The target is a Fis family transcriptional regulator from Pseudoalteromonas. Its binding site centres on a strand, flanked by helices and loops that carry both hydrophobic and charged side chains.

Target sequence: MRKTDKKKDNTLRKALTRFCNEHCEPLSGFEWLTHVIDWQRADNIKVIVVFTTDEQLRSFLGSQMRPQLEAQLMAVLKAEDLAMHNPKKQIVYDTEQQCKVGHNGNWARRLSHL

Starting nanobody (VHH): QLQLVESGGGLVQPGGSLRLSCEASGFMVANLANGWYRQAPGKQRELVAFIYRKGSIAYADSVKGRFTISRDNAKNTVYLQMNSLRPEDTAIYYCATRLSRGPGSPDDFYYWGKGTPVTVSS

Modelled complex:
């Protein structure tokens, strides 16, 4: 990663931290959030939102909180010059339950398939 | 300086019990996800028991009913009570804490102890 990309990523992390605190933390079952970005093709950014259980995620996905969260995330990314053109593929939802079942709780291994 | 200090490992006979402790310093374990992984020789590191940020608990299927994880926020310590130990429980046990809820890479999330060896010998 180049020095300028590291600076851009630090700025993005601060913006996503604020988003996480303001919009993700109130969600029942929200556990953590990460992003995957290739700064040479930054419009391919993915944001992974992780819930604790499959049931909690299903409840969120069927609620009005999902389009509200996604709209706020896209606004945050746009303010960082990272337009998200295909949110259906770029916003990824996952659970700790699935990581336990599929990857023995190893998130580094699980996220390497994205 | 951040530290996770594990203790309580050792040699034990099958059917015996051990209590592992993991004392954190430099950060508070409260409201963080923390727990225990283990790694046996030649095997991948695997989840043993974990307490998530809101208090829900997961166990590996192989330890359910025998191991109990707990957390004492006042002592900043995570415990693993291991009962009815079997030779297949032989491993290095690692304390782990997720220091961030994001954003970042998985490497940014986990802080690991150095591990405490547990040997269950027949």
């Amino acid at each position: 990663m180049r020095k300028t990309d590291k600076k851009k990523d630090n700025t993005l992390r601060k913006a996503l931290t604020r988003f996480c605190n303001e919009h993700c933390e109130p969600l029942s079952g929200f556990e953590w959030l990460t992003h995957v970005i290739d700064w040479q093709r930054a419009d391919n950014i993915k944001v992974i939102v992780v819930f604790t259980t499959d049931e909690q995620l299903r409840s969120f996905l069927g609620s009005q909180m999902r389009p509200q969260l996604e709209a706020q995330l896209m606004a945050v990314l746009k303010a960082e010059d990272l337009a998200m053109h295909n949110p259906k593929k770029q916003i990824v939802y996952d659970t700790e339950q699935q990581c336990k079942v599929g990857h023995n709780g190893n998130w580094a291994r699980r996220l390497s398939h994205l | 300086q951040l530290q996770l200090v594990e203790s309580g490992g050792g040699l034990v006979q099958p059917g015996g019990s051990l209590r592992l402790s993991c004392e954190a310093s430099g950060f508070m374990v409260a409201n963080l996800a923390n727990g225990w992984y283990r790694q046996a020789p030649g095997k991948q590191r695997e989840l043993v028991a974990f307490i998530y940020r809101k208090g829900s608990i997961a166990y590996a299927d192989s330890v359910k009913g025998r191991f109990t994880i707990s957390r004492d926020n006042a002592k900043n310590t995570v415990y693993l009570q291991m009962n009815s130990l079997r030779p297949e429980d032989t491993a290095i046990y690692y304390c782990a804490t997720r220091l961030s809820r994001g954003p970042g890479s998985p490497d940014d999330f986990y802080y690991w102890g150095k591990g405490t060896p547990v040997t269950v010998s027949s």

All structures and binding outcomes here are computer predictions, not measurements. Numbering runs sequentially along each chain, without an antibody scheme.

Initially, the binder's CDR3 lies against the target strand around Leu33, CDR2 meets target Glu25, Glu31 and Glu96, and the framework reaches target Lys100, Asn104 and Gly105. Every mutation is in the binder and is made on the reference, the best design so far.

## Mutant 1

Pro103Gln/Ser105Thr alters CDR3, where the proline rests on target Arg13, Leu16 and Thr17 and the serine grazes target Thr34. Under this variant, predicted interaction is essentially unaffected. Gln103 adds hydrogen bonds to target Leu33 and His35, but packing lost elsewhere may offset them. The starting design remains the reference.

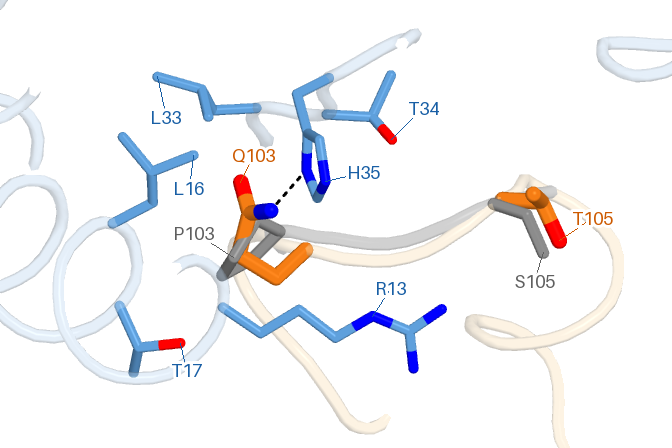
Pro103Gln/Ser105Thr near target Arg13, Leu33 and His35, with old side chains gray, new ones orange and target residues blue. Only one of the repeated predictions is pictured each time, with dashes for its possible hydrogen bonds; the text counts only contacts that most of the models share.

## Mutant 2

Arg98Glu/Arg101Lys/Gly104Glu/Phe109Tyr changes four CDR3 contacts. Arg98 forms salt bridges with target Glu31 and Glu96, Arg101 pairs with target Glu25, and the others touch target Thr34 and Trp32. This presumably makes binding far inferior to the reference. No reliable complex emerges; placing Glu98 beside two target carboxylates is one plausible cause.

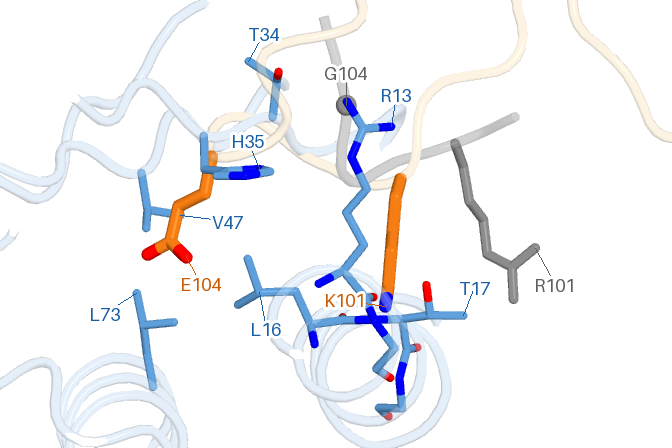
Arg101Lys/Gly104Glu overlaid on the reference pose, near target Arg13, Thr17 and Thr34.

## Mutant 3

Arg101Gly/Gly104Arg removes a side chain touching target Cys20, Asn21, Glu25 and Trp32, and adds one where the backbone bonds to target Thr34. Here the pair lowers predicted binding. Both positions keep their backbone hydrogen bonds, so the cost may lie in losing Arg101's side-chain contacts.

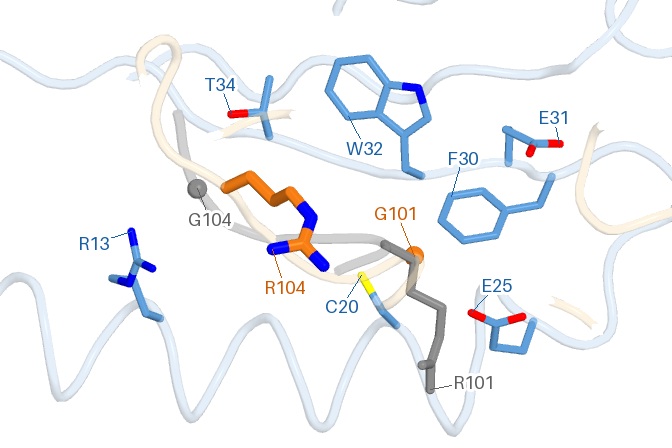
Arg101Gly/Gly104Arg beside target Cys20, Glu25 and Thr34.

## Mutant 4

Ala33Tyr/Tyr59Asp replaces a CDR1 alanine grazing target Glu31 and a CDR2 tyrosine whose backbone bonds to target Lys100. Predicted interaction is strongly disfavoured, and the binder cannot be placed reliably. Crowding by Tyr33 is possible, but neither mutation is tested alone.

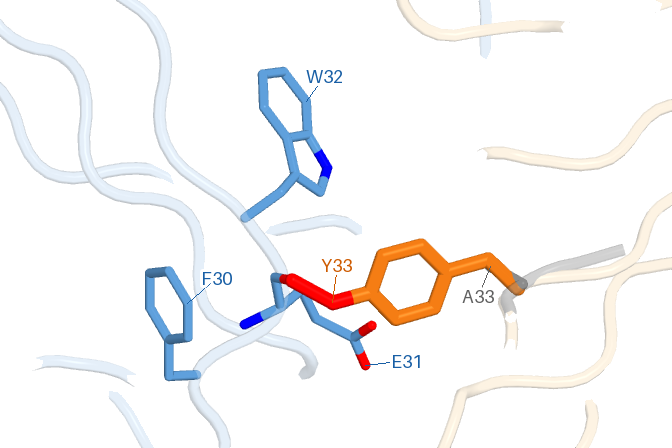
Ala33Tyr beside target Phe30, Glu31 and Trp32.

## Mutant 5

Tyr52Pro/Arg53Phe/Arg98Phe/Phe109Leu replaces Tyr52, which lies against target Glu31, Thr52 and Glu96, two arginines paired with target glutamates, and the ring on target Trp32. Binding is presumably much poorer than the reference's. The geometry is unresolved, though removing two positive charges probably suits this acidic patch badly.

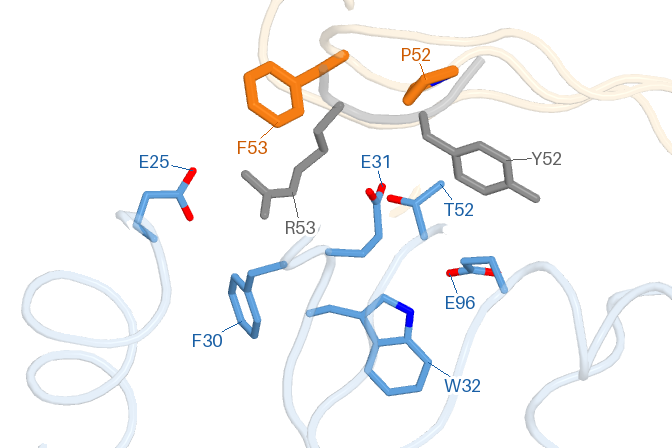
Tyr52Pro/Arg53Phe overlaid on the reference pose, near target Glu25, Glu31 and Glu96.

## Mutant 6

Tyr52Lys/Arg53Tyr changes only CDR2, where both residues contact target Glu31 and Arg53 pairs with target Glu25. Here the exchange sharply lowers predicted binding, leaving no dependable pose. Net charge is conserved, which suggests that the placement of ring and charge matters.

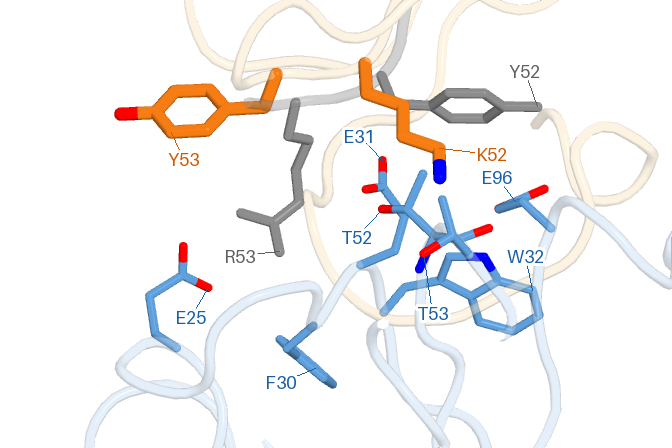
Tyr52Lys/Arg53Tyr overlaid on the reference pose, near target Glu25, Glu31 and Thr52.

## Mutant 7

Gly102Phe/Pro103Ile/Gly104His/Tyr110Asp rebuilds the CDR3 tip between target Thr17 and Thr34 and replaces a tyrosine skimming target Trp107. Under this variant, predicted interaction is disfavoured. Phe102 settles against target Arg13, Leu16 and Leu33, but binder Arg98 loses its salt bridge to target Glu31. That and other losses may outweigh the new packing.

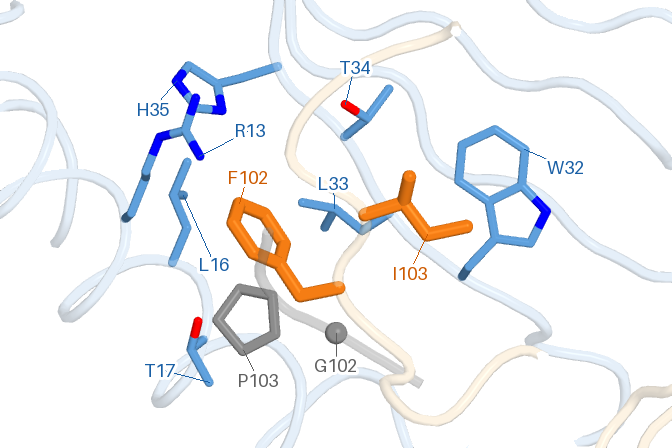
Gly102Phe/Pro103Ile near target Arg13, Leu16 and Leu33, with the reference overlaid on the new pose.

## Mutant 8

Ser56Leu/Arg98His/Arg101Leu/Phe109Ala replaces a serine grazing target Thr52, both salt-bridging CDR3 arginines and the ring on target Trp32. This presumably leaves binding far inferior to the reference. With no credible complex to inspect, lost charge pairing and packing are only candidate explanations.

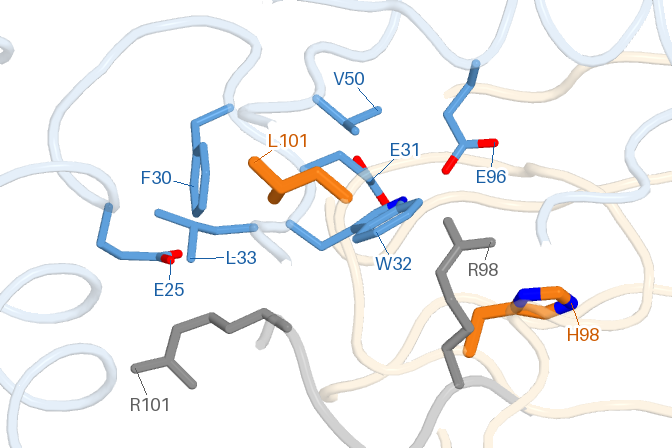
Arg98His/Arg101Leu overlaid on the reference pose, near target Glu25, Glu31 and Glu96.

## Mutant 9

Arg101Lys/Pro103Leu/Gly104Asp/Phe109Gln alters residues touching target Glu25, Leu16, Thr34 and Trp32, respectively. Here the set lowers modelled binding. Lys101 still reaches target Asn21, but lacks the salt bridge to target Glu25 and the backbone bond to target Leu33. Leu103 now bonds to that leucine, apparently without making up the losses.

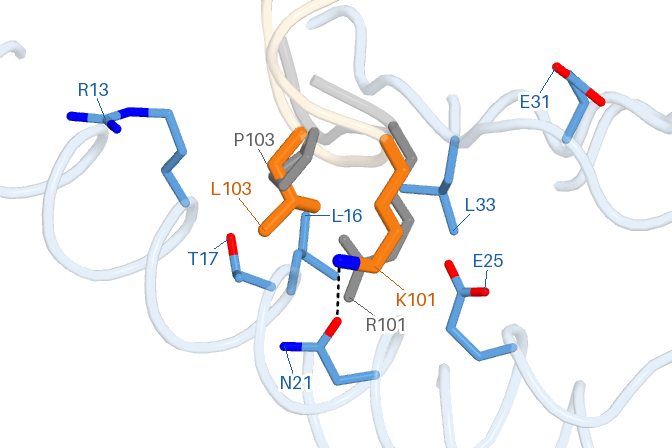
Arg101Lys/Pro103Leu beside target Leu16, Asn21, Glu25 and Leu33.

## Mutant 10

Arg101Tyr/Gly102Arg/Pro103Asp/Tyr110Gln changes the segment spanning target Glu25, Leu33 and Arg13, plus the tyrosine near target Trp107. Predicted interaction is about unchanged, although the pose shifts. Tyr101 lies between the target's helix and strand, and Asp103 pairs with target Arg13. These gains may balance losses that include binder Arg98's bridge to target Glu31.

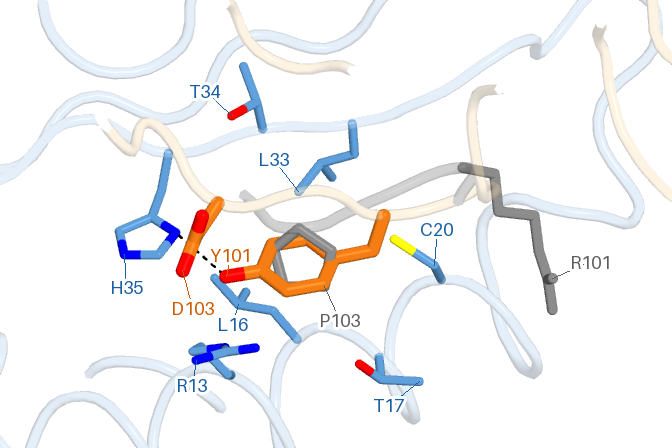
Arg101Tyr/Pro103Asp beside target Arg13, Leu16, Cys20 and His35.

## Mutant 11

Pro103Val/Phe109Glu replaces the proline on target Arg13, Leu16 and Thr17 and the ring on target Trp32. Binding is presumably inferior to the reference. Glu109 keeps its tryptophan contact and bonds to target Thr34, but Val103 covers less of the helix. Reduced hydrophobic contact is a likely cost.

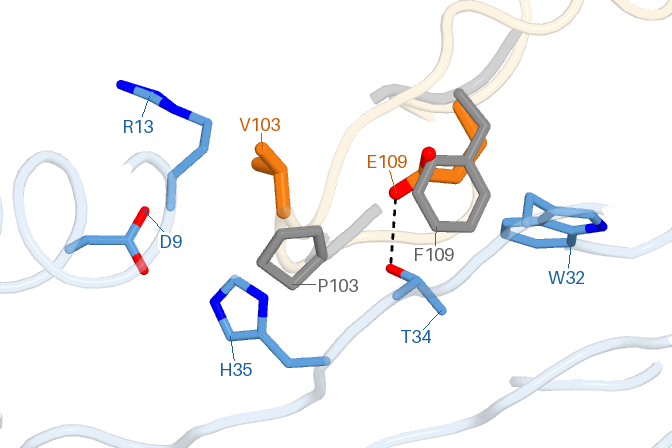
Pro103Val/Phe109Glu near target Arg13, Trp32 and Thr34, with the reference overlaid on the new pose.

## Mutant 12

Pro103Thr/Gly104Leu/Pro106Glu/Phe109Glu alters contacts with the target's Arg13 helix, Thr34, Trp107/Leu111 patch and Trp32, respectively. Here the set greatly lowers predicted binding, and no trustworthy pose results. Two new carboxylates facing largely hydrophobic surfaces may contribute.

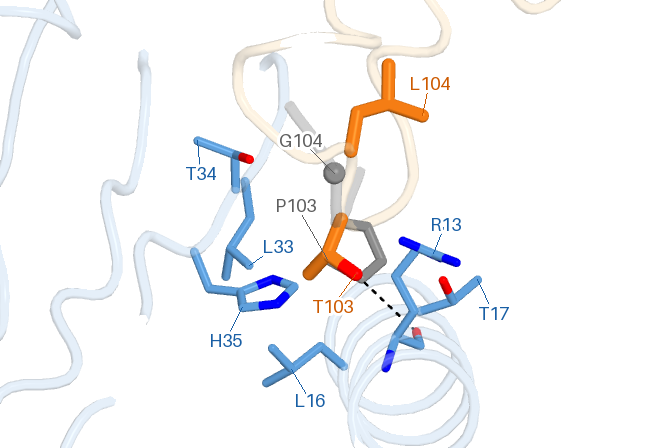
Pro103Thr/Gly104Leu near target Arg13, Leu16 and Thr34.

## Mutant 13

Tyr52Arg/Arg98Ile replaces two residues that both contact target Glu31 and Glu96. Under this variant, predicted interaction is heavily disfavoured. The binder's placement is uncertain, but an arginine at position 52 seemingly cannot stand in for the original tyrosine and arginine together.

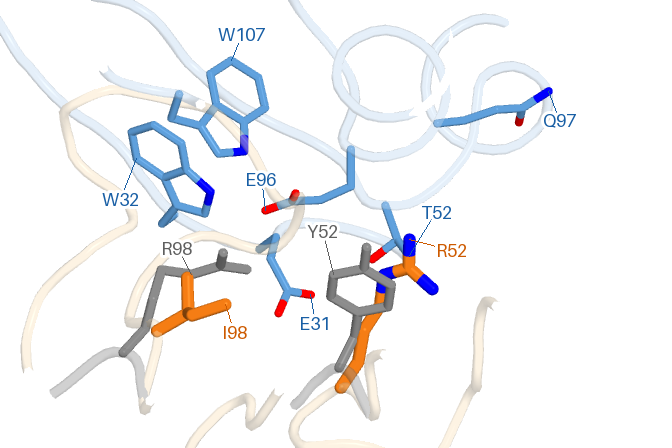
Tyr52Arg/Arg98Ile overlaid on the reference pose, near target Glu31, Trp32 and Glu96.

## Mutant 14

Tyr52Asn/Arg98Tyr/Pro103Gly/Ser105His changes the same pair, along with the proline on the target helix and the serine near target Thr34. Binding presumably falls far below the reference, with no well-defined complex. Disrupted contact with target Glu31 and Glu96 is again a plausible reason.

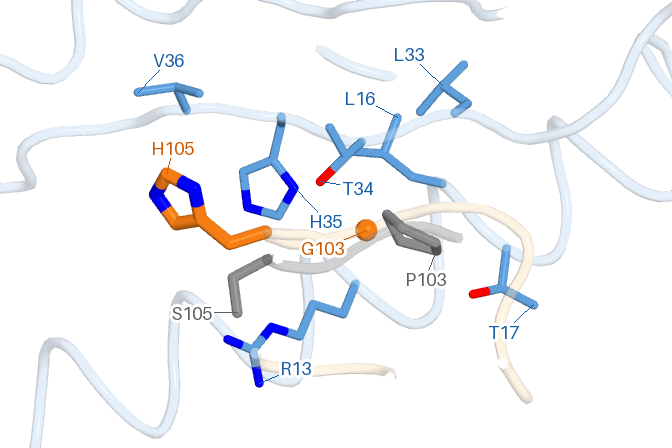
Pro103Gly/Ser105His near target Arg13, Thr34 and His35.

## Mutant 15

Lys54Arg/Gly102Phe, still made on the starting design, replaces a lysine grazing target Glu25 and Leu27 and a glycine grazing target Thr17 and Leu33. Here the pair raises predicted binding, and both mutations enter the reference.

Arg54 forms a salt bridge with target Glu25 and hydrogen bonds to the backbone of target Glu25, Leu27 and Phe30, as its branched guanidinium group allows. Phe102 rests against target Thr17 and Leu33. Either could explain the gain, since each builds on a marginal contact while the established charged residues stay.

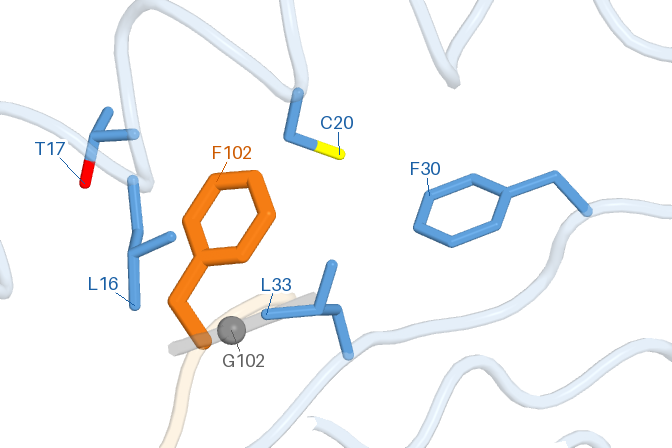
Gly102Phe among target Leu16, Thr17, Cys20 and Leu33.

## Mutant 16

Arg101Leu/Pro103Ile/Ser105Gly/Phe109Trp alters CDR3. In the new reference, Arg101 contacts target Asn21, Glu25 and Leu33, Pro103 touches target Trp32 and Thr34, and Ser105 has no stable partner. Phe109 lies against target Trp32, Thr34, Trp107, Ala108 and Leu111. Under this variant, predicted interaction is strongly favoured, and all four mutations are carried forward.

Leu101 fits against target Cys20, Glu25 and Phe30. Ile103, with the amide hydrogen that proline lacks, adds a backbone bond to target Leu33. The Gly105 backbone bonds to target Arg13, Thr34 and His35, while Trp109 keeps the aromatic packing and bonds to target Thr34. Binder Asp107 also pairs with target Arg13. Closer pairing along the strand probably helps, though no single mutation can be credited.

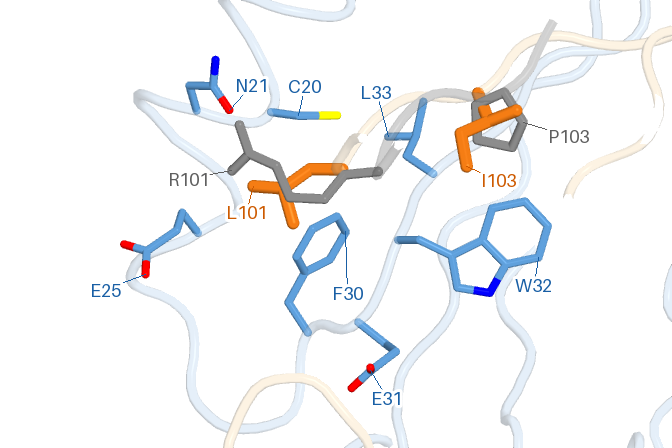
Arg101Leu/Pro103Ile beside target Cys20, Glu25, Phe30 and Leu33.

## Mutant 17

Ile103Val/Pro106Glu changes a residue whose backbone bonds to target Leu33 and Thr34, and a proline now just brushing target Arg13. Binding is presumably on par with the reference, which is retained. Val103 preserves both bonds, suggesting that its backbone matters most here. Glu106 approaches the like-charged target Asp9 without evident net cost.

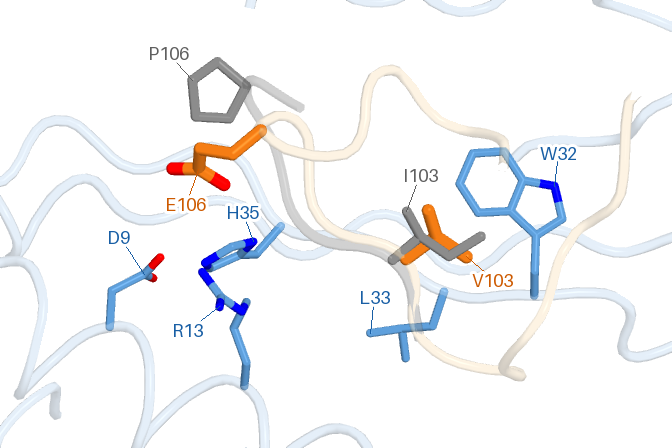
Ile103Val/Pro106Glu near target Asp9, Arg13, Trp32 and Leu33.

## Mutant 18

Ala33Val/Arg54Gly/Leu101Gly/Gly105Pro alters residues that respectively graze target Glu31, bond to the target's Glu25 loop, cover target Cys20 and Phe30, and pair with target His35. Here the set sharply lowers predicted binding. Gly54 loses the loop, Gly101 loses its packing and strand bond, and Pro105 makes none of the glycine's hydrogen bonds. These losses probably add up.

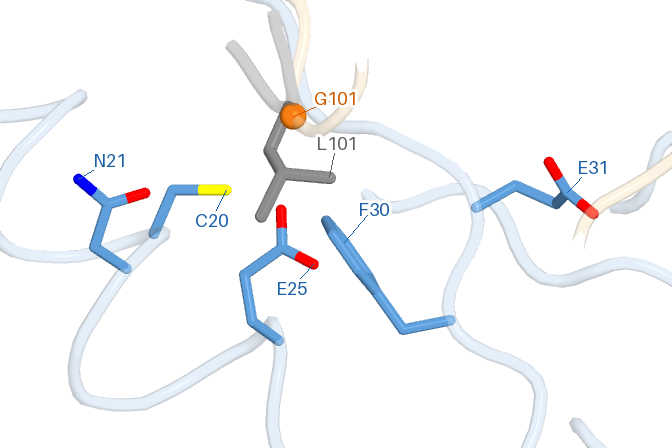
Leu101Gly beside target Cys20, Glu25 and Phe30.

## Mutant 19

Ser56Gly/Leu101Tyr/Phe102Tyr/Gly104Arg changes two hydrophobic residues around target Cys20, a serine grazing target Thr52 and a glycine near target Arg13. Under this variant, predicted interaction is disfavoured. Both tyrosines add hydrogen bonds, and Arg104 pairs with target Asp9. However, Arg104 also nears target Arg13, which loses its bonds to binder Gly105 and Asp107, so charge repulsion may contribute.

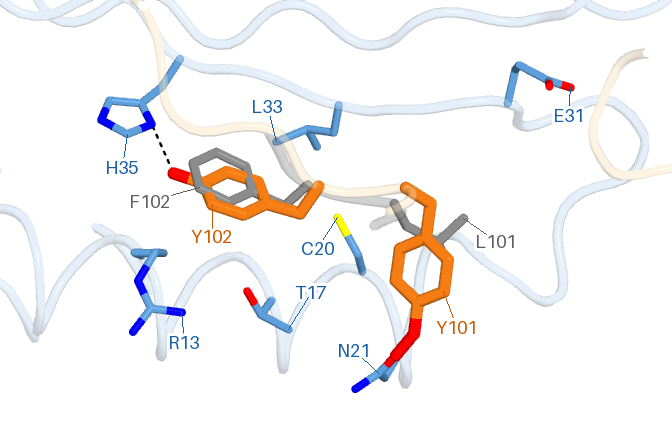
Leu101Tyr/Phe102Tyr beside target Cys20, Asn21 and His35.

## The resulting design

The best design overall is mutant 16, predicted to bind far better than the start. It carries Lys54Arg/Arg101Leu/Gly102Phe/Pro103Ile/Ser105Gly/Phe109Trp.

Final sequence: QLQLVESGGGLVQPGGSLRLSCEASGFMVANLANGWYRQAPGKQRELVAFIYRRGSIAYADSVKGRFTISRDNAKNTVYLQMNSLRPEDTAIYYCATRLSLFIGGPDDWYYWGKGTPVTVSS

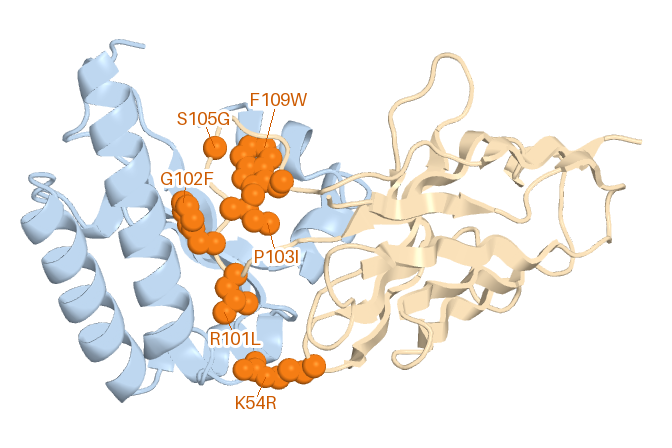
The final complex, with the target pale blue, the binder pale orange and side chains that differ from the start as orange spheres.

The predictions favour a binder that meets target Glu25, Glu31 and Glu96 with Tyr52, Arg53 and Arg98, supported by Arg54 on the neighbouring target loop. Framework residues Tyr37, Leu47 and Asp61 hold the target region from Lys100 to Gly105.

In CDR3, they favour hydrophobic Leu101 and Phe102 between the target's helix and strand, isoleucine or valine at 103 with its backbone paired to that strand, a flexible glycine at 105, and a large aromatic at 109 against target Trp32 and Trp107. These preferences all come from combined mutations.

They argue against replacing binder Tyr52 or Arg98, since every mutant that does so is predicted to bind far worse. More tentatively, they also disfavour glycine at 101, glutamate or glutamine at 109, proline at 105, and bulky or charged replacements for Gly104.